Student: Which surface does this minibinder cover on its target, the FAD assembly factor SdhE from Hyphomicrobiales?
Target: MTPDQNSAQPIPDHSQLDARKKQAIFRATHRGIREMDILFGGFIEMQIHLFSDTYMDNLDDLMQAPDWDMYKWITGTMPVPKRYNTPLYKRWVVYQQARTDALSKH
Starting binder: DSLKEEISKMNIPSLKKLLRIAIKYLREALAEKAAGEPEEEDAFTEQELIDMISFIKYLIREKAQ

Here is the predicted structure of the unmutated complex.
């Protein structure tokens, strides 16, 4: 018996997103550090359909930061620089605190 | 709202951490409003933060029994 009751976390359908958002999903999920693919990529996959153009500008700027620095910021090891403490980043902070990353589960 | 669903799954220590963050963000939003800053697009609104704080407090109480 293999019942599957509420085990899936639905990812919104991305097929109708514009090219900018589709490319951003690819970049966010192919960071080069697995933890960032999960933490950041997961956030982007679940939320990007809601992003305004202003949010997308925040996102493009954020993605220029080094992955290890972003990891340290989102895990609370180092404070985020003011440049990157944008409405998008604050939404990621709240989202990430609401989700235990896969590396923290025992 | 998928965020509420995720928050509902959190344990008490994690909820307390999120509560502190939400209060910090509310404080920042109030200070920006007092300084005459226009509300930024897609930023957490004052009302959203108040609602989130209330929901987190409710969850902490419920999970503590």
């Amino acid at each position: 018996m293999t019942p599957d009751q509420n085990s899936a976390q639905p990812i919104p359908d991305h097929s109708q997103l514009d090219a900018r958002k589709k490319q951003a999903i690819f970049r966010a999920t192919h960071r080069g550090i697995r933890e960032m693919d999960i933490l950041f990529g997961g956030f982007i996959e679940m939320q990007i359909h809601l992003f305004s153009d202003t949010y997308m500008d925040n996102l493009d700027d954020l993605m220029q930061a080094p992955d290890w620095d972003m990891y340290k910021w989102i895990t609370g090891t180092m404070p985020v620089p003011k440049r990157y403490n944008t409405p998008l980043y604050k939404r990621w902070v709240v989202y990430q605190q609401a989700r235990t990353d896969a590396l923290s589960k025992h | 709202d998928s965020l509420k669903e995720e928050i509902s799954k959190m344990n008490i220590p994690s909820l307390k951490k999120l509560l502190r963050i939400a209060i910090k963000y509310l404080r920042e939003a109030l200070a920006e409003k007092a300084a005459g800053e226009p509300e930024e697009e897609d930023a957490f609104t004052e009302q959203e933060l108040i609602d989130m704080i209330s929901f987190i407090k409710y969850l902490i109480r419920e999970k503590a029994q």

Tutor: Mainly a helical stretch of the target from Pro87 to Arg99, plus Ser52 and Tyr55. Binder residues Leu3, Leu18, Tyr25, Phe44 and Met52 gather around the target's Val94. All structures and binding changes here are computed, not measured.

Student: Each round alters the incumbent, the best binder so far. What does Glu40 to Lys do?

Tutor: Predicted binding is unchanged, and the incumbent stays. Glu40, in a loop, rests against the target's Pro87, whereas lysine finds no steady partner. That contact seems dispensable.

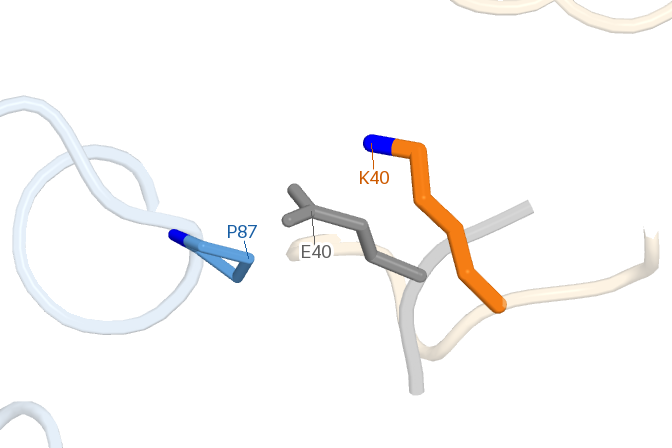
Glu40 to Lys near Pro87, with the old side chain gray, the new one orange and target residues blue. Throughout, dashed lines are the polar contacts of just the one model drawn; the text follows the consensus of the predictions, so the two can differ.

Student: Lys9 to Ser with Glu28 to Arg?

Tutor: The pair ranks worse. Glu28, in the second helix, forms a salt bridge with the target's Lys90, and arginine puts a like charge there instead. Repulsion is plausible, though position 9 also changes, going from no steady contact to grazing the target's Ala102.

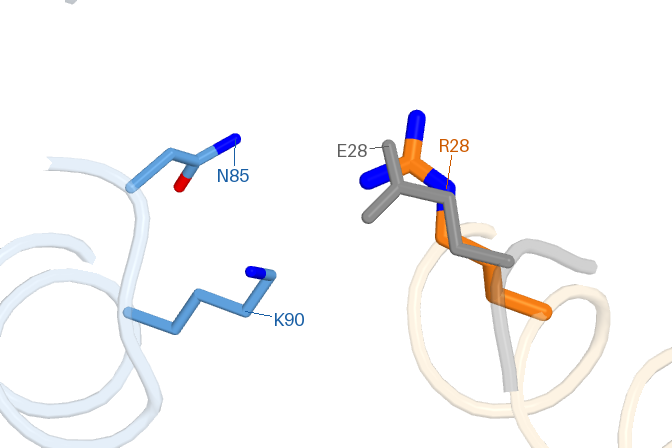
Glu28 to Arg near the target's Asn85 and Lys90.

Student: And Tyr25 to Leu?

Tutor: It scores below the incumbent. The tyrosine, also in the second helix, lies against the target's Lys90, Val93 and Val94. With leucine there is no reliable pose, so this design may depend on the ring's broad surface.

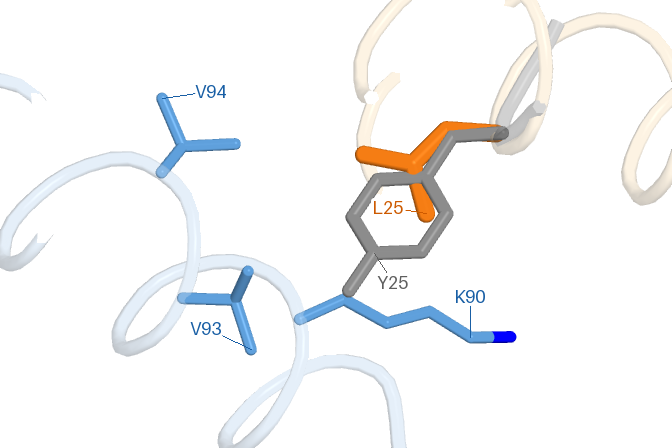
Tyr25 to Leu beside the target's Lys90, Val93 and Val94.

Student: What about Leu18 to Phe, Ile21 to Val, Phe44 to Tyr and Glu48 to Asn?

Tutor: Predicted binding is greatly reduced, and the binder's placement becomes uncertain. Leu18, Ile21 and Phe44 together cover the target's Arg91, Val93, Val94 and Gln97, while Glu48 only brushes Arg91. Reshaping so much of a hydrophobic patch could spoil its fit, but no single culprit is identifiable.

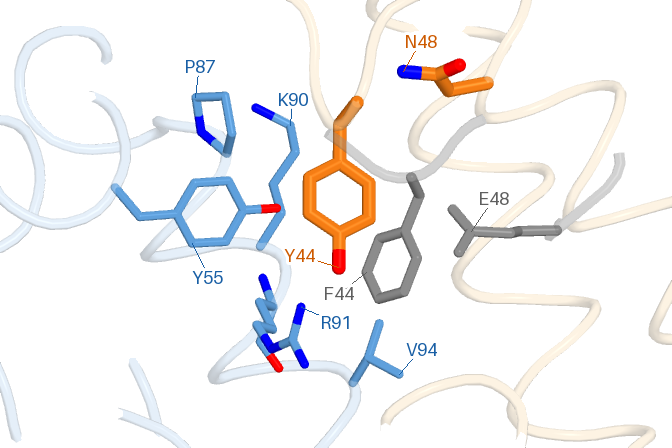
Phe44 to Tyr and Glu48 to Asn near the target's Tyr55, Arg91 and Val94.

Student: Asp42 to Tyr with Phe44 to Gln?

Tutor: These are predicted to destabilize the complex. Tyr42 loses the aspartate's hydrogen bonds to the target's Ser52 and Tyr55. Polar Gln44 lies on Tyr55, leaving Arg91 and Val94, where the phenylalanine sat. The binder shifts, and its Ile21 and Tyr25 lose contact with the target's Val93 and Val94, respectively.

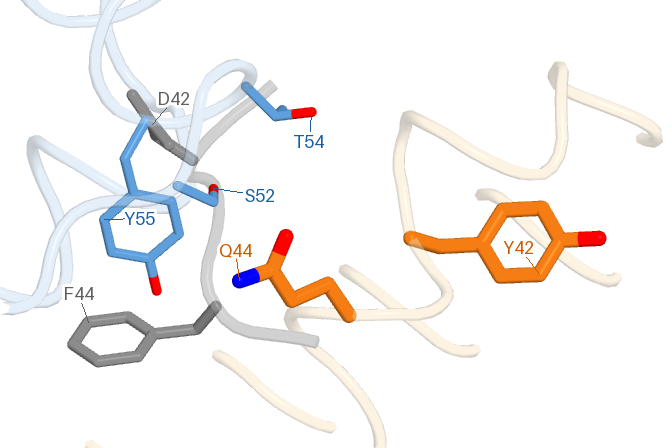
Phe44 to Gln and Asp42 to Tyr near the target's Ser52 and Tyr55, with the old binder overlaid on the new pose.

Student: How do Met10 to Glu and Ala43 to Leu fare?

Tutor: Far worse in the ranking, with no dependable pose. In the incumbent's loops, Met10 touches the target's Gln97 and Ala98, and Ala43 meets Pro87. A new charge at the first site or crowding at the second could be responsible.

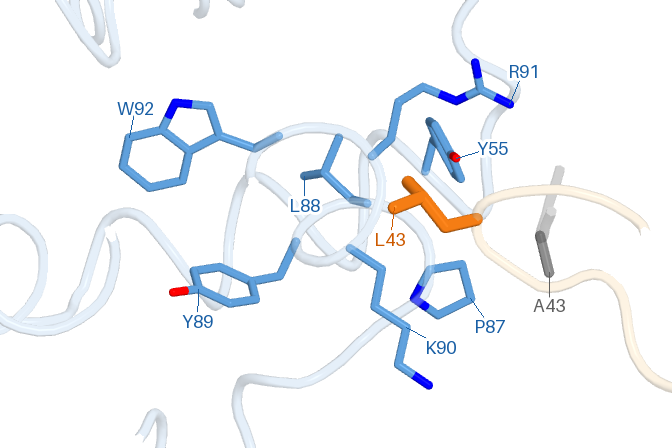
Ala43 to Leu, overlaid on the earlier pose, near the target's Tyr55, Pro87 and Arg91.

Student: Ser2 to Ala with Tyr25 to Arg?

Tutor: They are predicted to be very damaging, and no clear pose emerges. Ser2 has no steady contact to lose. Arginine would bring positive charge beside the target's Lys90 and two valines, which seems unfavorable, although its effect isn't isolated.

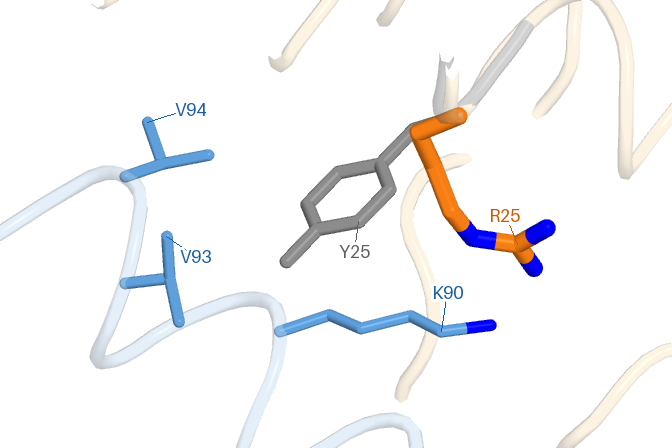
Tyr25 to Arg, overlaid on the earlier pose, beside the target's Lys90, Val93 and Val94.

Student: Glu41 to Tyr?

Tutor: Predicted binding is reduced. This loop glutamate touches the target's Ser52, and a bulky, uncharged ring may suit that polar spot less well. The variant's pose is too uncertain to tell.

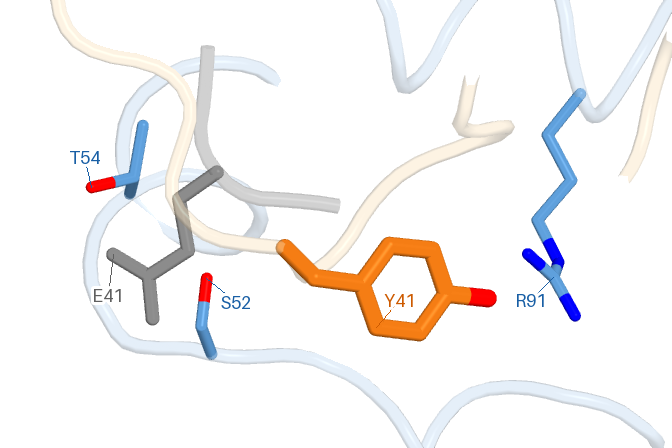
Glu41 to Tyr near the target's Ser52, Thr54 and Arg91.

Student: What happens with Tyr25 to Met?

Tutor: It ranks worse and lacks a trustworthy pose. Methionine is hydrophobic and flexible but, in this background, apparently cannot replace the ring over the target's Lys90, Val93 and Val94.

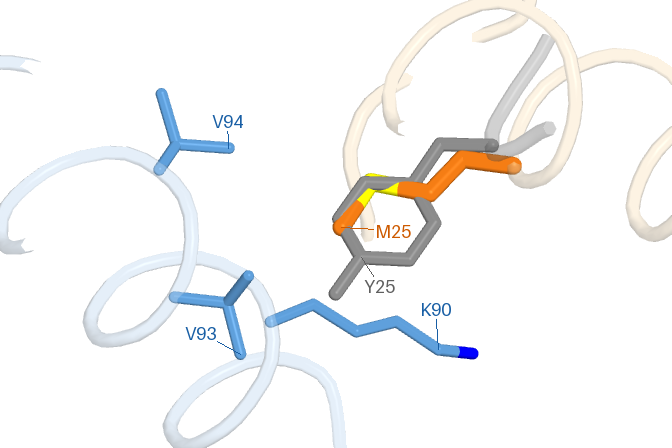
Tyr25 to Met beside the target's Lys90, Val93 and Val94.

Student: Glu28 to Met together with Glu41 to Val?

Tutor: That scores far below the incumbent, with no settled placement. Hydrophobic side chains replace both the salt bridge partner of the target's Lys90 and the polar neighbor of Ser52. Either loss might contribute.

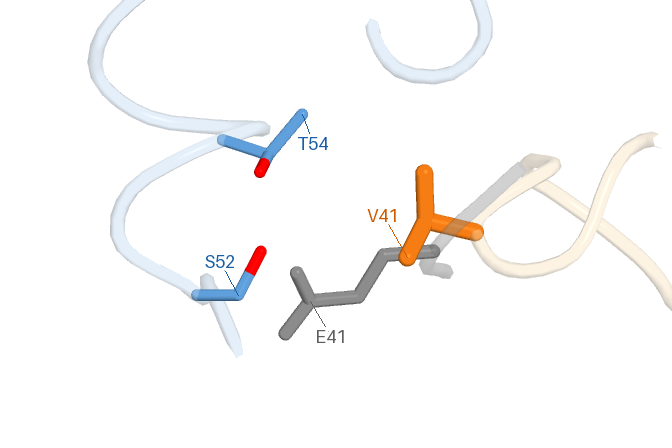
Glu41 to Val near the target's Ser52 and Thr54.

Student: And Glu5 to Arg, Met10 to Ala, Tyr25 to Leu and Asp42 to Lys?

Tutor: Predicted binding is improved, making this the new incumbent. Arg5 reaches the target's Gln9, where glutamate had no steady contact. Nearby, the binder's Ser2 gains the target's Met46 and Gln47, and Leu3 gains Tyr95. Lys42 keeps only the backbone hydrogen bond to the target's Tyr55, Ala10 and Leu25 make just glancing contacts, and Glu28 loses its salt bridge.

The first helix's added contacts may outweigh these losses, but no substitution can take sole credit. Leu25 ranks worse alone, so its surroundings evidently matter.

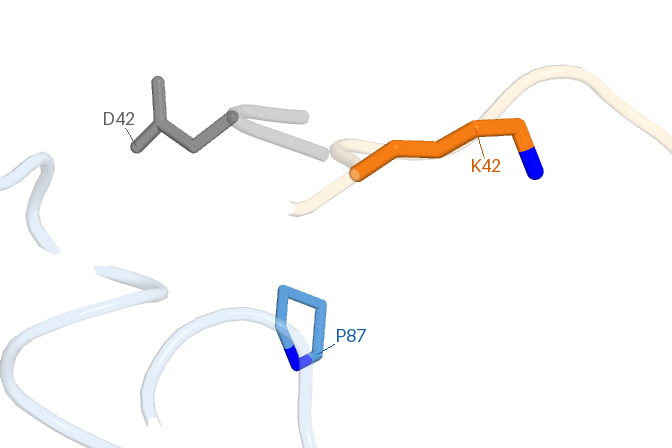
Asp42 to Lys near the target's Pro87, with the old binder overlaid on the new pose.

Student: Ser8 to Glu?

Tutor: It is predicted to be advantageous and is carried forward. Neither side chain steadily touches the target, though the binder's Ser2 gains a hydrogen bond to the backbone of the target's Met46. Glutamate favors helices more than serine does and may steady the first helix, but the contacts offer no direct explanation.

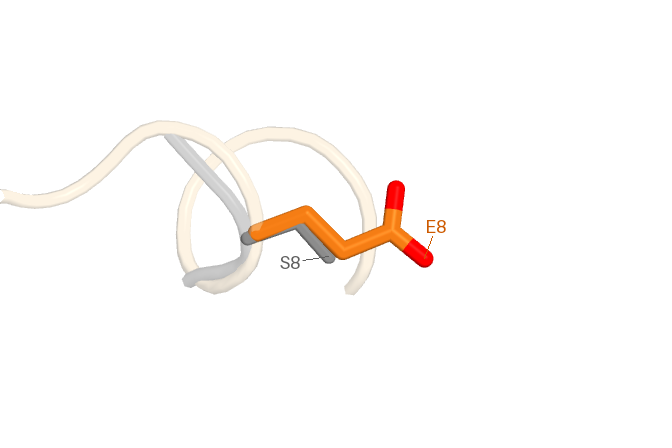
Ser8 to Glu, with no target residue close enough to draw.

Student: What about Glu6 to Val?

Tutor: It ranks much worse. Both residues lie against the target's Tyr95, Ala98 and Arg99, but only glutamate hydrogen-bonds to Gln9. Losing that bond, and a negative charge near Arg99, probably explains the drop.

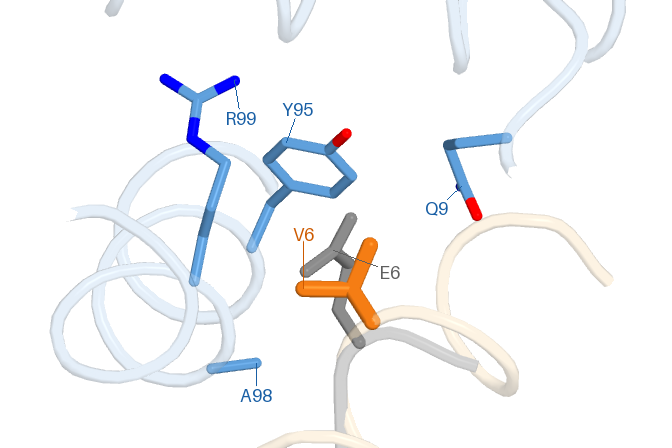
Glu6 to Val among the target's Gln9, Tyr95, Ala98 and Arg99.

Student: Glu6 to Asp, Glu28 to Phe, Ala43 to Glu and Met52 to Phe?

Tutor: They are predicted to destabilize the complex severely, leaving no convincing pose. Aspartate may fall short of the target's Gln9, and Glu43 may crowd the alanine's niche against Pro87, Lys90 and Arg91. Rings also replace Met52, which touches the target's Val94, and Glu28, which skims Lys90. Their effects cannot be separated.

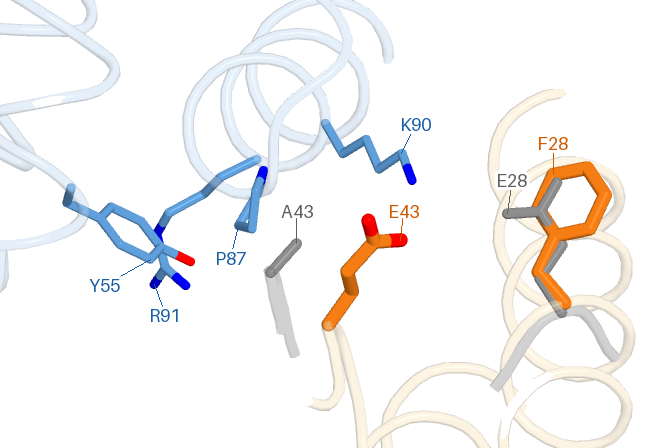
Ala43 to Glu and Glu28 to Phe, overlaid on the earlier pose, near the target's Tyr55, Pro87, Lys90 and Arg91.

Student: Ile23 to Thr?

Tutor: It is predicted to be tolerated, scoring about level, and isn't kept. Neither residue has a steady target contact. The binder's Ser14 gains a hydrogen bond to the target's Thr100, without evident benefit.

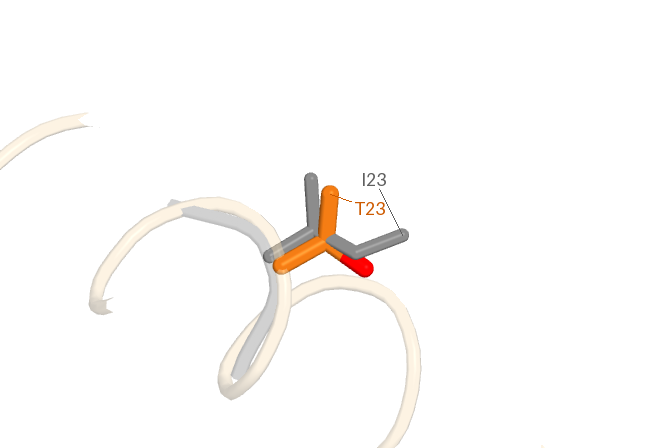
Ile23 to Thr, with no target residue close enough to draw.

Student: Asn11 to Ser with Glu40 to Lys?

Tutor: This scores above the incumbent, and both are kept. Unlike the asparagine, Ser11 hydrogen-bonds to the target's Asp101 through backbone and side chain. The binder's Ser14 also bonds to Asp101, and Glu28 regains its salt bridge to the target's Lys90. Position 40 has no steady contact either way, and its substitution was neutral earlier, so Ser11 is the likelier contributor, though it isn't tested alone.

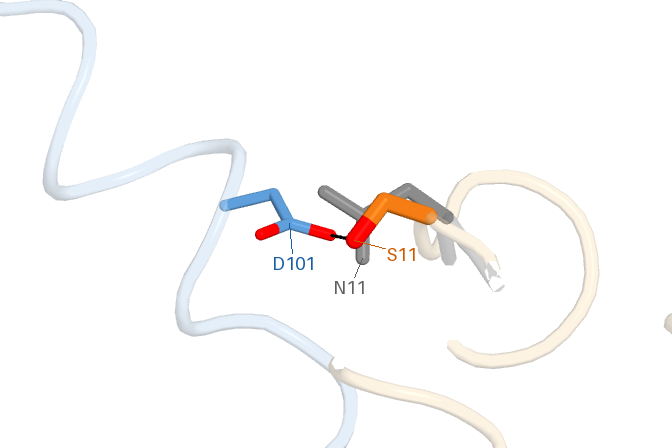
Asn11 to Ser beside the target's Asp101.

Student: Which design is best overall?

Tutor: That last one, which ranks far better than the start and has a confidently predicted interface: DSLKREIEKASIPSLKKLLRIAIKLLREALAEKAAGEPEKEKAFTEQELIDMISFIKYLIREKAQ

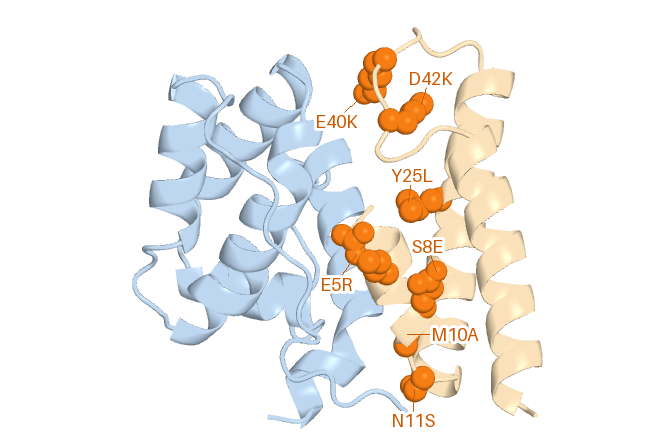
The final complex, target pale blue and binder pale orange, with side chains that differ from the start as orange spheres.

Student: So what does this target want from a binder?

Tutor: The predictions favor hydrophobic side chains around the target's Val93, Val94 and Tyr95, supplied by Leu3, Leu18, Ile21, Phe44 and Met52. Polar partners surround that core: Glu6 and Arg5 for the target's Gln9, Ser2 for Gln47, Ser11 and Ser14 for Asp101, Glu28 for Lys90, and Glu41 for Ser52. The backbone of Lys42 and the small Ala43 holds the target's Tyr55.

They most directly disfavor valine at binder position 6 and tyrosine at 41. Combined substitutions also suggest avoiding positive charge facing the target's Lys90, larger residues at binder position 43, and reshaping much of the core at once. Position 25 depends on context: tyrosine is favored in the starting design, and leucine ranks well only alongside other changes.